# Side-chain edits in a nanobody against a DUF551 domain-containing protein

The starting design is a 118-residue nanobody (VHH) modelled with all three CDR loops against a DUF551 domain-containing protein from a Magnetococcales bacterium. All structures here are computed, and every effect on binding is a prediction drawn from them, not a measurement.

Target: MTQTEQSFKKKTLSELSKQFESWGFTDIRTPHLPEKHLPTRTVSGFHPDMTFKKHNVLFIVEVVSGGVLENDGNFDKWLVYSDRAKDVKGCFWILVPEGCKVEFVSKINDLYINASVHEL

Starting design: QVKLEESGGGLVQAGGSLRLSCAASGSISSPHLMGWFRQAPGKEREFVADIILEDGFTYYADSVKGRFTIYRDNYKNTVYLQMNSLKPEDTAVYYCNANYLGSTPGYWGQGTQVTVSS

Predicted complex (target, then binder):
């Protein structure tokens, strides 16, 4: 992960963490904010960008700065997160840049990845 | 700009029911989280219930669990609060709240009065 990508995730997840706390989300974990939150638990050796709970339902969250082509190397781990969310009856969210939702939905459907795609 | 239009408040006897609604308009995208807060005279605004619109997951304050139900209209940016077994302590102005990922602050309705008589 590049320094630019690391900086983007840290900034974005810092803002989202505050917003999610105000929404009543609990057990917020992220490896990108170690001074504030515990790291996420691994899923087959991967660390999700963030996890949280709402009413005991687990949400796994990934945050990206680019489109589908820029994220070509991420879809294998997202399939793993999709399978974990299914196994525990939770949800997998992919947070994408404004304007990118349709291309990500199309790509994950082609790969049989179950996730809710939300634009930032 | 986003507008929230609330309706359904009124006067009801204890044990009765009301249904509140809140419609969000003025944005191309749907809100991500919508919910209800209430404020009684001389008290702070308190959380009642919310729902994640895309996923349908709900959450309730302990004081209303089992009596109130929040749900969404699948075809509109509208949420409802079904309030059953109403008590005088439920008397308050009820405010709709809508939130979008990555945007702060959220949006608030003007409020609708619910009055429960004993």
């Amino acid at each position: 992960m590049t320094q630019t990508e690391q900086s983007f995730k840290k900034k974005t997840l810092s803002e989202l963490s505050k917003q999610f706390e105000s929404w009543g989300f609990t057990d917020i974990r992220t490896p990108h904010l170690p001074e504030k939150h515990l790291p996420t638990r691994t899923v087959s050796g991967f660390h999700p960008d963030m996890t949280f709970k709402k009413h005991n339902v687990l949400f796994i969250v990934e945050v990206v700065s680019g489109g589908v082509l820029e994220n070509d190397g991420n879809f294998d781990k997202w399939l793993v997160y999709s399978d974990r969310a299914k196994d525990v009856k939770g949800c997998f969210w992919i947070l994408v840049p404004e304007g990118c939702k349709v291309e990500f939905v199309s790509k994950i459907n082609d790969l049989y990845i179950n996730a809710s795609v939300h634009e930032l | 700009q986003v507008k929230l239009e609330e309706s359904g408040g009124g006067l009801v006897q204890a044990g009765g029911s009301l249904r509140l609604s809140c419609a969000a308009s003025g944005s191309i995208s749907s809100p991500h989280l919508m919910g209800w807060f209430r404020q009684a005279p001389g008290k702070e605004r308190e959380f009642v219930a919310d729902i994640i619109l895309e996923d349908g997951f709900t959450y309730y304050a302990d004081s209303v669990k089992g009596r109130f139900t929040i749900y969404r209209d699948n075809y509109k940016n509208t949420v409802y609060l079904q309030m059953n077994s109403l008590k005088p302590e439920d008397t308050a102005v009820y405010y709709c709240n809508a939130n979008y990922l990555g945007s702060t602050p959220g949006y608030w309705g003007q409020g609708t009065q619910v009055t429960v008589s004993s």

Numbering is sequential along each chain, not by an antibody scheme. CDR2 lies across the target's strands, from Lys54 and Phe59 to Trp93 and His118. CDR1 touches the target's Trp23 and His118, while CDR3 meets the helix carrying Gln19, Phe20 and Trp23. Each variant is made from, and compared with, the best design so far, called the incumbent.

## 1. E54F

The binder's Glu54, in CDR2, rests against the target's His118. If E54F is applied, binding is predicted to stay about level. Phenylalanine keeps that contact, while the binder's His32 gains a hydrogen bond to His118 and its Leu101 reaches the target's Leu16 and Leu95. These additions bring no evident benefit, and the acidic charge appears dispensable.

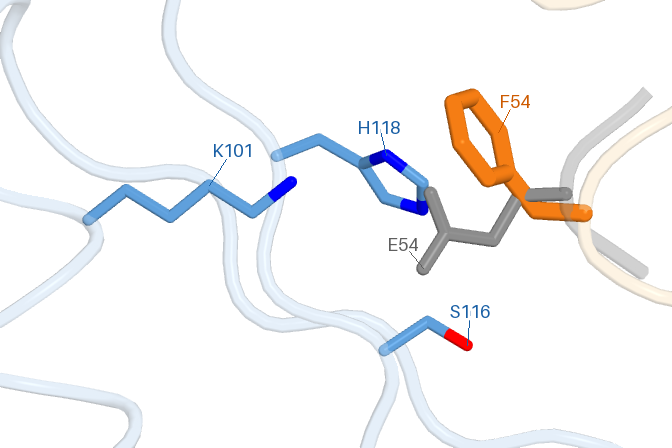
E54F beside the target's Ser116 and His118, with the old side chain gray, the new one orange and target residues blue. Only one of the repeated predictions is pictured each time, with dashes for its possible hydrogen bonds; the text counts only contacts that most of the models share.

## 2. N99Q

The binder's Asn99, in CDR3, lies against the target's Trp23. Modelled in complex, the N99Q variant is seemingly no different as a binder. The longer amide still meets Trp23, so an extra methylene appears tolerable. The target's Lys54 exchanges contact with the binder's Ile52 for its Tyr59.

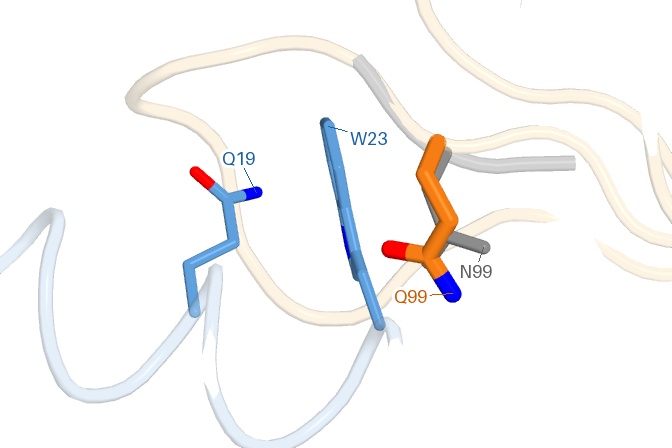
N99Q with the target's Gln19 and Trp23.

## 3. L33F

In CDR1, the binder's Leu33 also touches the target's Trp23. As a variant of the incumbent, L33F is a weaker predicted binder. The ring keeps Trp23 and reaches the target's Phe25 and Trp93, but the binder's Ile52 loses Phe25. The added bulk may crowd a neighbour out of space it already filled.

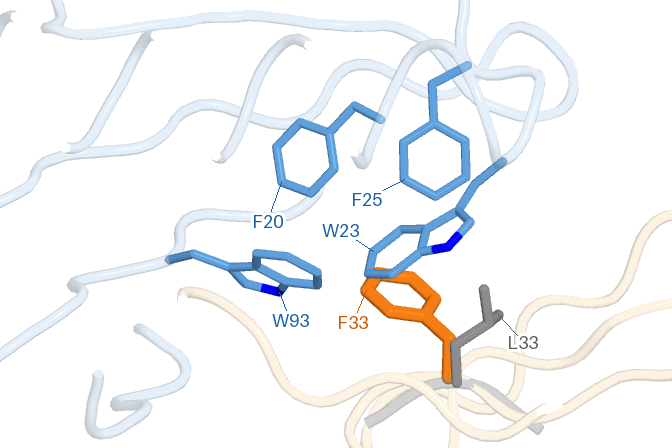
L33F among the target's Phe20, Trp23, Phe25 and Trp93.

## 4. L101I

The binder's Leu101, in CDR3, sits against the target's Phe20, Trp23 and His118. L101I is expected to leave the nanobody better able to bind, and it becomes the incumbent. Isoleucine retains those partners and adds the target's Trp93 and Leu95, while the binder's Thr104 now touches the target's Gln19. Branching nearer the backbone probably suits this largely hydrophobic pocket between helix and strands.

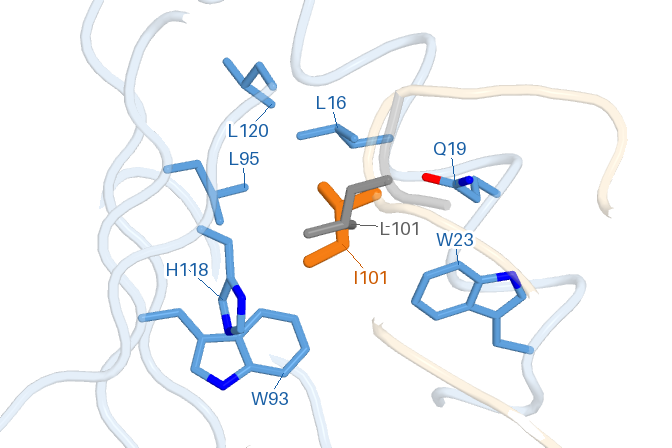
L101I with the target's Trp23, Trp93, Leu95 and His118.

## 5. G102H

The binder's Gly102, in CDR3, forms a backbone hydrogen bond to the target's Gln19. With G102H applied, predicted binding falls steeply. The complex cannot be modelled reliably, so no new contacts can be read. The loop may need glycine's backbone freedom, or there may be no room for a ring beside the helix.

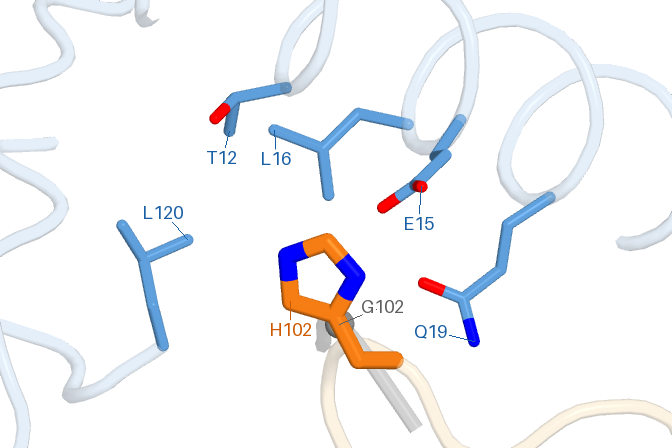
G102H near the target's Glu15, Leu16 and Gln19.

## 6. I101E

The binder's Ile101 contacts the target's Phe20, Trp23, Trp93, Leu95 and His118. The I101E variant is seemingly a far weaker binder when modelled, and its placement on the target is uncertain. Burying a carboxylate among mostly nonpolar side chains would carry a heavy cost in lost hydration, a plausible cause.

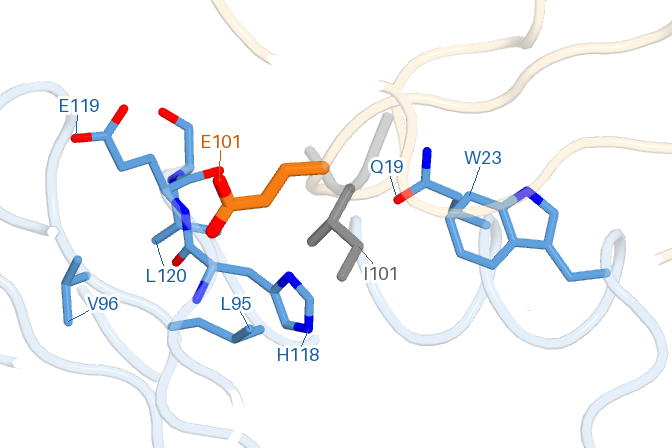
I101E laid onto the incumbent's pose, with the target's Trp23, Leu95 and His118.

## 7. S103A

The binder's Ser103, in CDR3, hydrogen-bonds through its backbone to the target's Gln19. Relative to the incumbent, S103A is predicted to be about equally effective. Alanine preserves the bond, which suggests that the main chain matters here and the hydroxyl adds little.

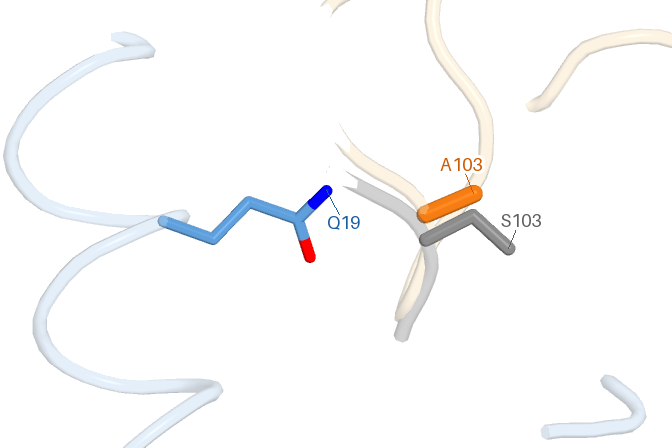
S103A beside the target's Gln19.

## 8. I101Y

This edit again replaces the binder's Ile101, which lies in the pocket lined by the target's Phe20, Trp23, Trp93, Leu95 and His118. I101Y is expected to leave the nanobody much less able to bind. No dependable binding mode emerges. Tyrosine's rigid ring and hydroxyl probably overfill a space that accommodates leucine or isoleucine.

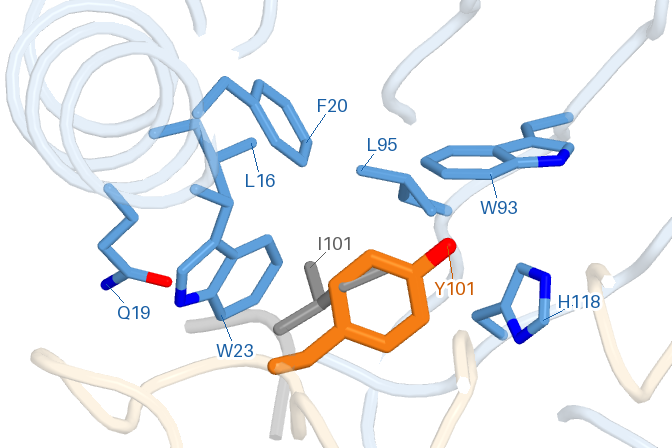
I101Y among the target's Phe20, Trp23, Trp93, Leu95 and His118.

## 9. D55E

The binder's Asp55, in CDR2, touches the target's Cys91 and hydrogen-bonds to its Trp93 and Ser116. If D55E is applied, binding is predicted to rise, and the variant becomes the incumbent, carrying L101I with it. Glutamate keeps these interactions and also lies against Trp93. Its extra methylene likely supplies nonpolar contact while leaving the carboxylate within reach of its partners.

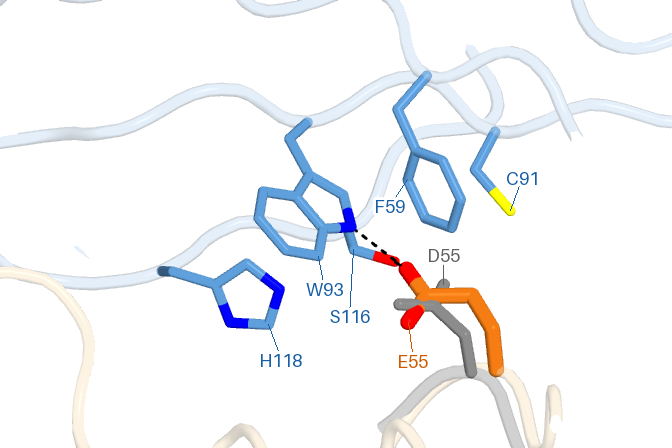
D55E with the target's Cys91, Trp93, Ser116 and His118.

## 10. D50E

The binder's Asp50, in CDR2, forms a salt bridge with the target's Lys54. In the modelled complex, D50E seems to bind about as well as the incumbent. The bridge persists, and Lys54 trades contact with the binder's Ile52 for its Tyr59. The flexible lysine can probably adjust to either acid.

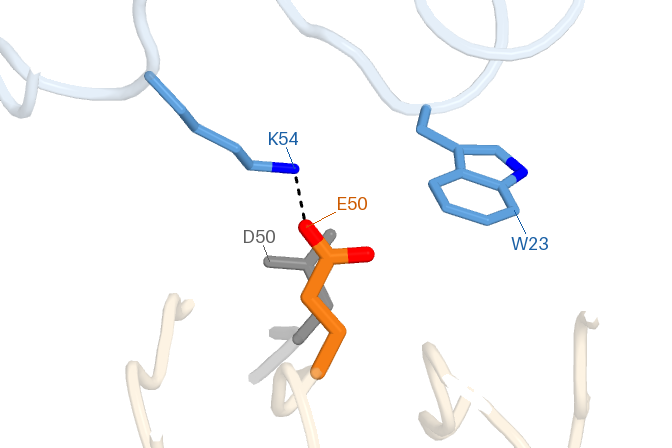
D50E near the target's Trp23 and Lys54.

## 11. E55V

The binder's Glu55 rests on the target's Cys91 and Trp93 and hydrogen-bonds to its Trp93 and Ser116. As a variant of the incumbent, E55V is a much weaker predicted binder. Valine touches only Cys91, and the binder's Ile101 loses the target's Phe20. A short hydrocarbon side chain cannot accept the hydrogen bonds that both acids make, which likely explains much of the drop.

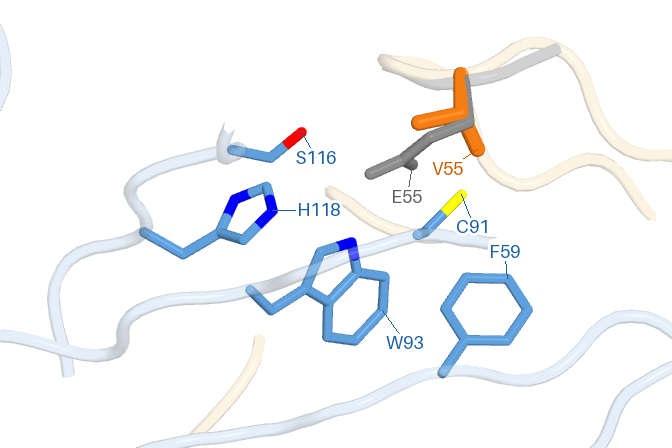
E55V with the target's Cys91, Trp93 and Ser116.

## 12. F57Y

The binder's Phe57, in CDR2, covers the target's Val57, Phe59 and Cys91. F57Y is expected to leave binding roughly unchanged. Tyrosine has the same partners, suggesting that the ring does the work and the hydroxyl is simply tolerated.

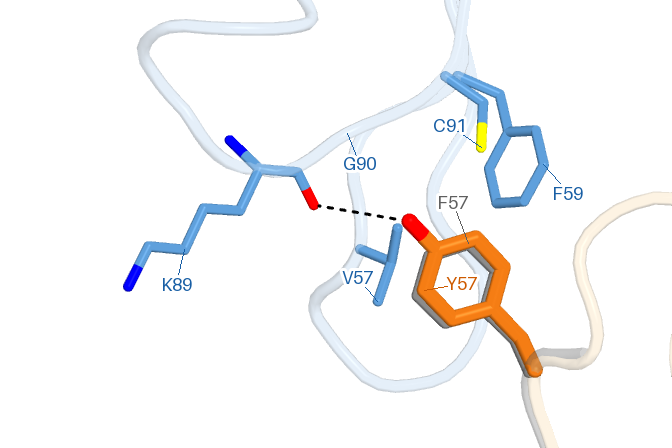
F57Y against the target's Val57, Phe59 and Cys91.

## 13. E54G

The binder's Glu54 still leans on the target's His118. With E54G applied, predicted binding goes down. Glycine makes no lasting contact with the target. Since phenylalanine is tolerated here, the position seems to need some bulk against His118 more than a charge, although glycine may also loosen the loop.

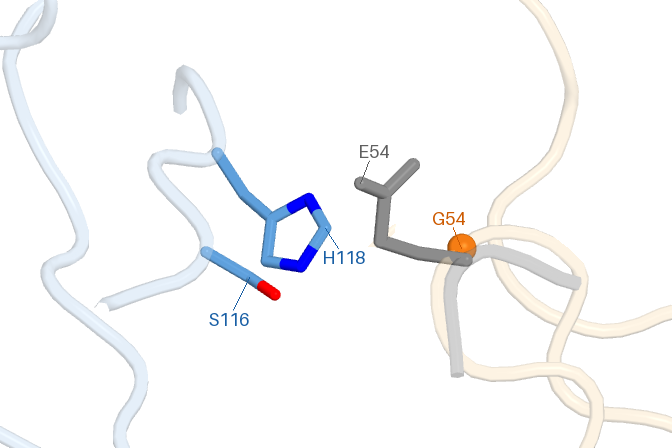
E54G near the target's Ser116 and His118.

## 14. N99M

This edit replaces the binder's Asn99, which abuts the target's Trp23. Modelled in complex, the N99M variant is seemingly a far weaker binder. Methionine still touches Trp23, while the binder's Ile101 loses the target's Phe20. The contacts hardly account for so large a drop. Given that glutamine is tolerated, an amide may help hold CDR3 in shape.

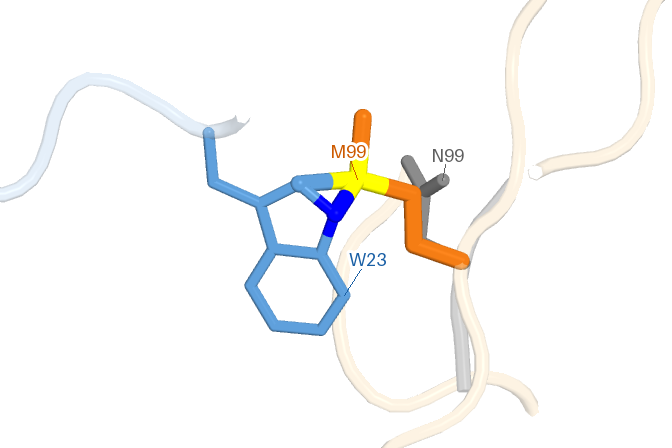
N99M beside the target's Trp23.

## 15. N99D

Here the binder's Asn99, lying on the target's Trp23, becomes an acid of similar size. Against the incumbent, N99D is a weaker predicted binder. Aspartate keeps the contact and adds a hydrogen bond to Trp23, which the binder's His32 now also touches. The target's Lys54 shifts from the binder's Ile52 to its Tyr59. The contacts do not explain the decline, but a partly buried charge may cost more than the bond returns. Taken together, the variants at this position point to a neutral amide.

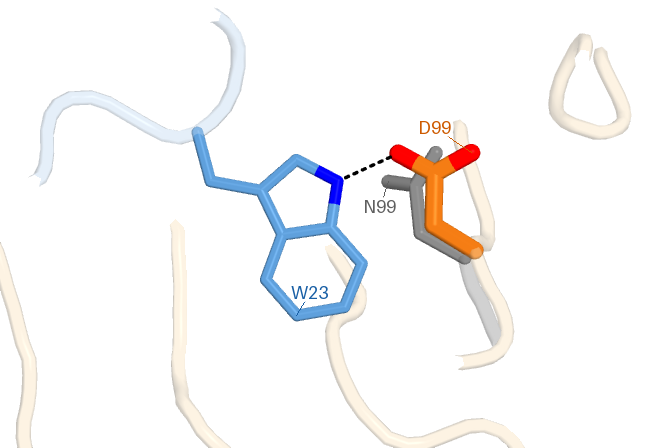
N99D beside the target's Trp23.

## 16. I52L

In the incumbent, the binder's Ile52, in CDR2, contacts the target's Phe25, Lys54 and Phe59. I52L is expected to leave the nanobody better able to bind, and it becomes the incumbent. Leucine keeps Phe59, gives up Phe25 and Lys54, and meets the target's Trp93. The binder's Glu55 also gains a hydrogen bond to the target's His118. Branching farther from the backbone may fit the aromatic surface better and let Glu55 settle among its partners.

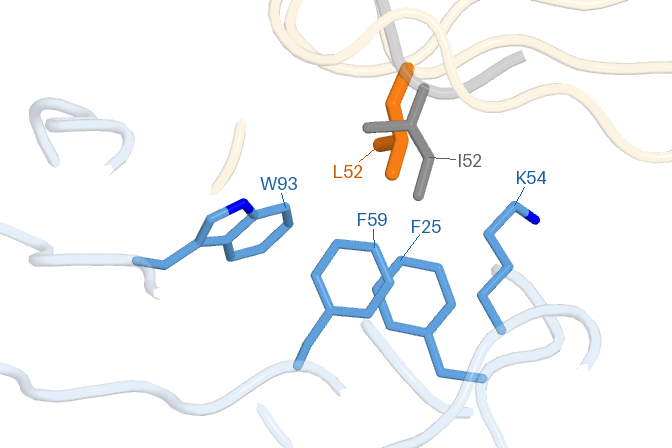
I52L with the target's Phe25, Lys54, Phe59 and Trp93.

## What the target asks of a binder

The best design overall is I52L/D55E/L101I. It is predicted to bind far better than the starting design, and its interface is modelled with confidence.

Final design: QVKLEESGGGLVQAGGSLRLSCAASGSISSPHLMGWFRQAPGKEREFVADILLEEGFTYYADSVKGRFTIYRDNYKNTVYLQMNSLKPEDTAVYYCNANYIGSTPGYWGQGTQVTVSS

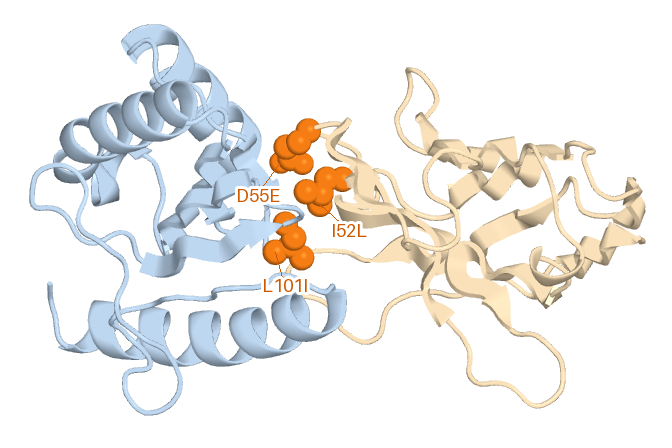
The final complex, with the target pale blue, the binder pale orange and the side chains that differ from the start as orange spheres.

The predictions favor branched aliphatic side chains against the target's aromatic surface: isoleucine at binder position 101, between the target's Phe20, Trp23, Trp93, Leu95 and His118, and leucine at binder position 52, on the target's Phe59 and Trp93. Binder position 55 does best with glutamate, which hydrogen-bonds to the target's Trp93, Ser116 and His118. Each retained edit changes shape or reach while preserving chemistry.

Around these anchors, the models favor leucine at binder position 33 and a neutral amide at 99, both against the target's Trp23, and glycine at 102, whose backbone bonds to the target's Gln19. There is more latitude elsewhere on the binder: either acid at 50, glutamate or phenylalanine at 54, phenylalanine or tyrosine at 57, and serine or alanine at 103.

The predictions argue against an acid or an aromatic ring at binder position 101, added bulk at 33 or 102, methionine or aspartate at 99, removing the side chain at 54, and giving up the hydrogen bonds at 55.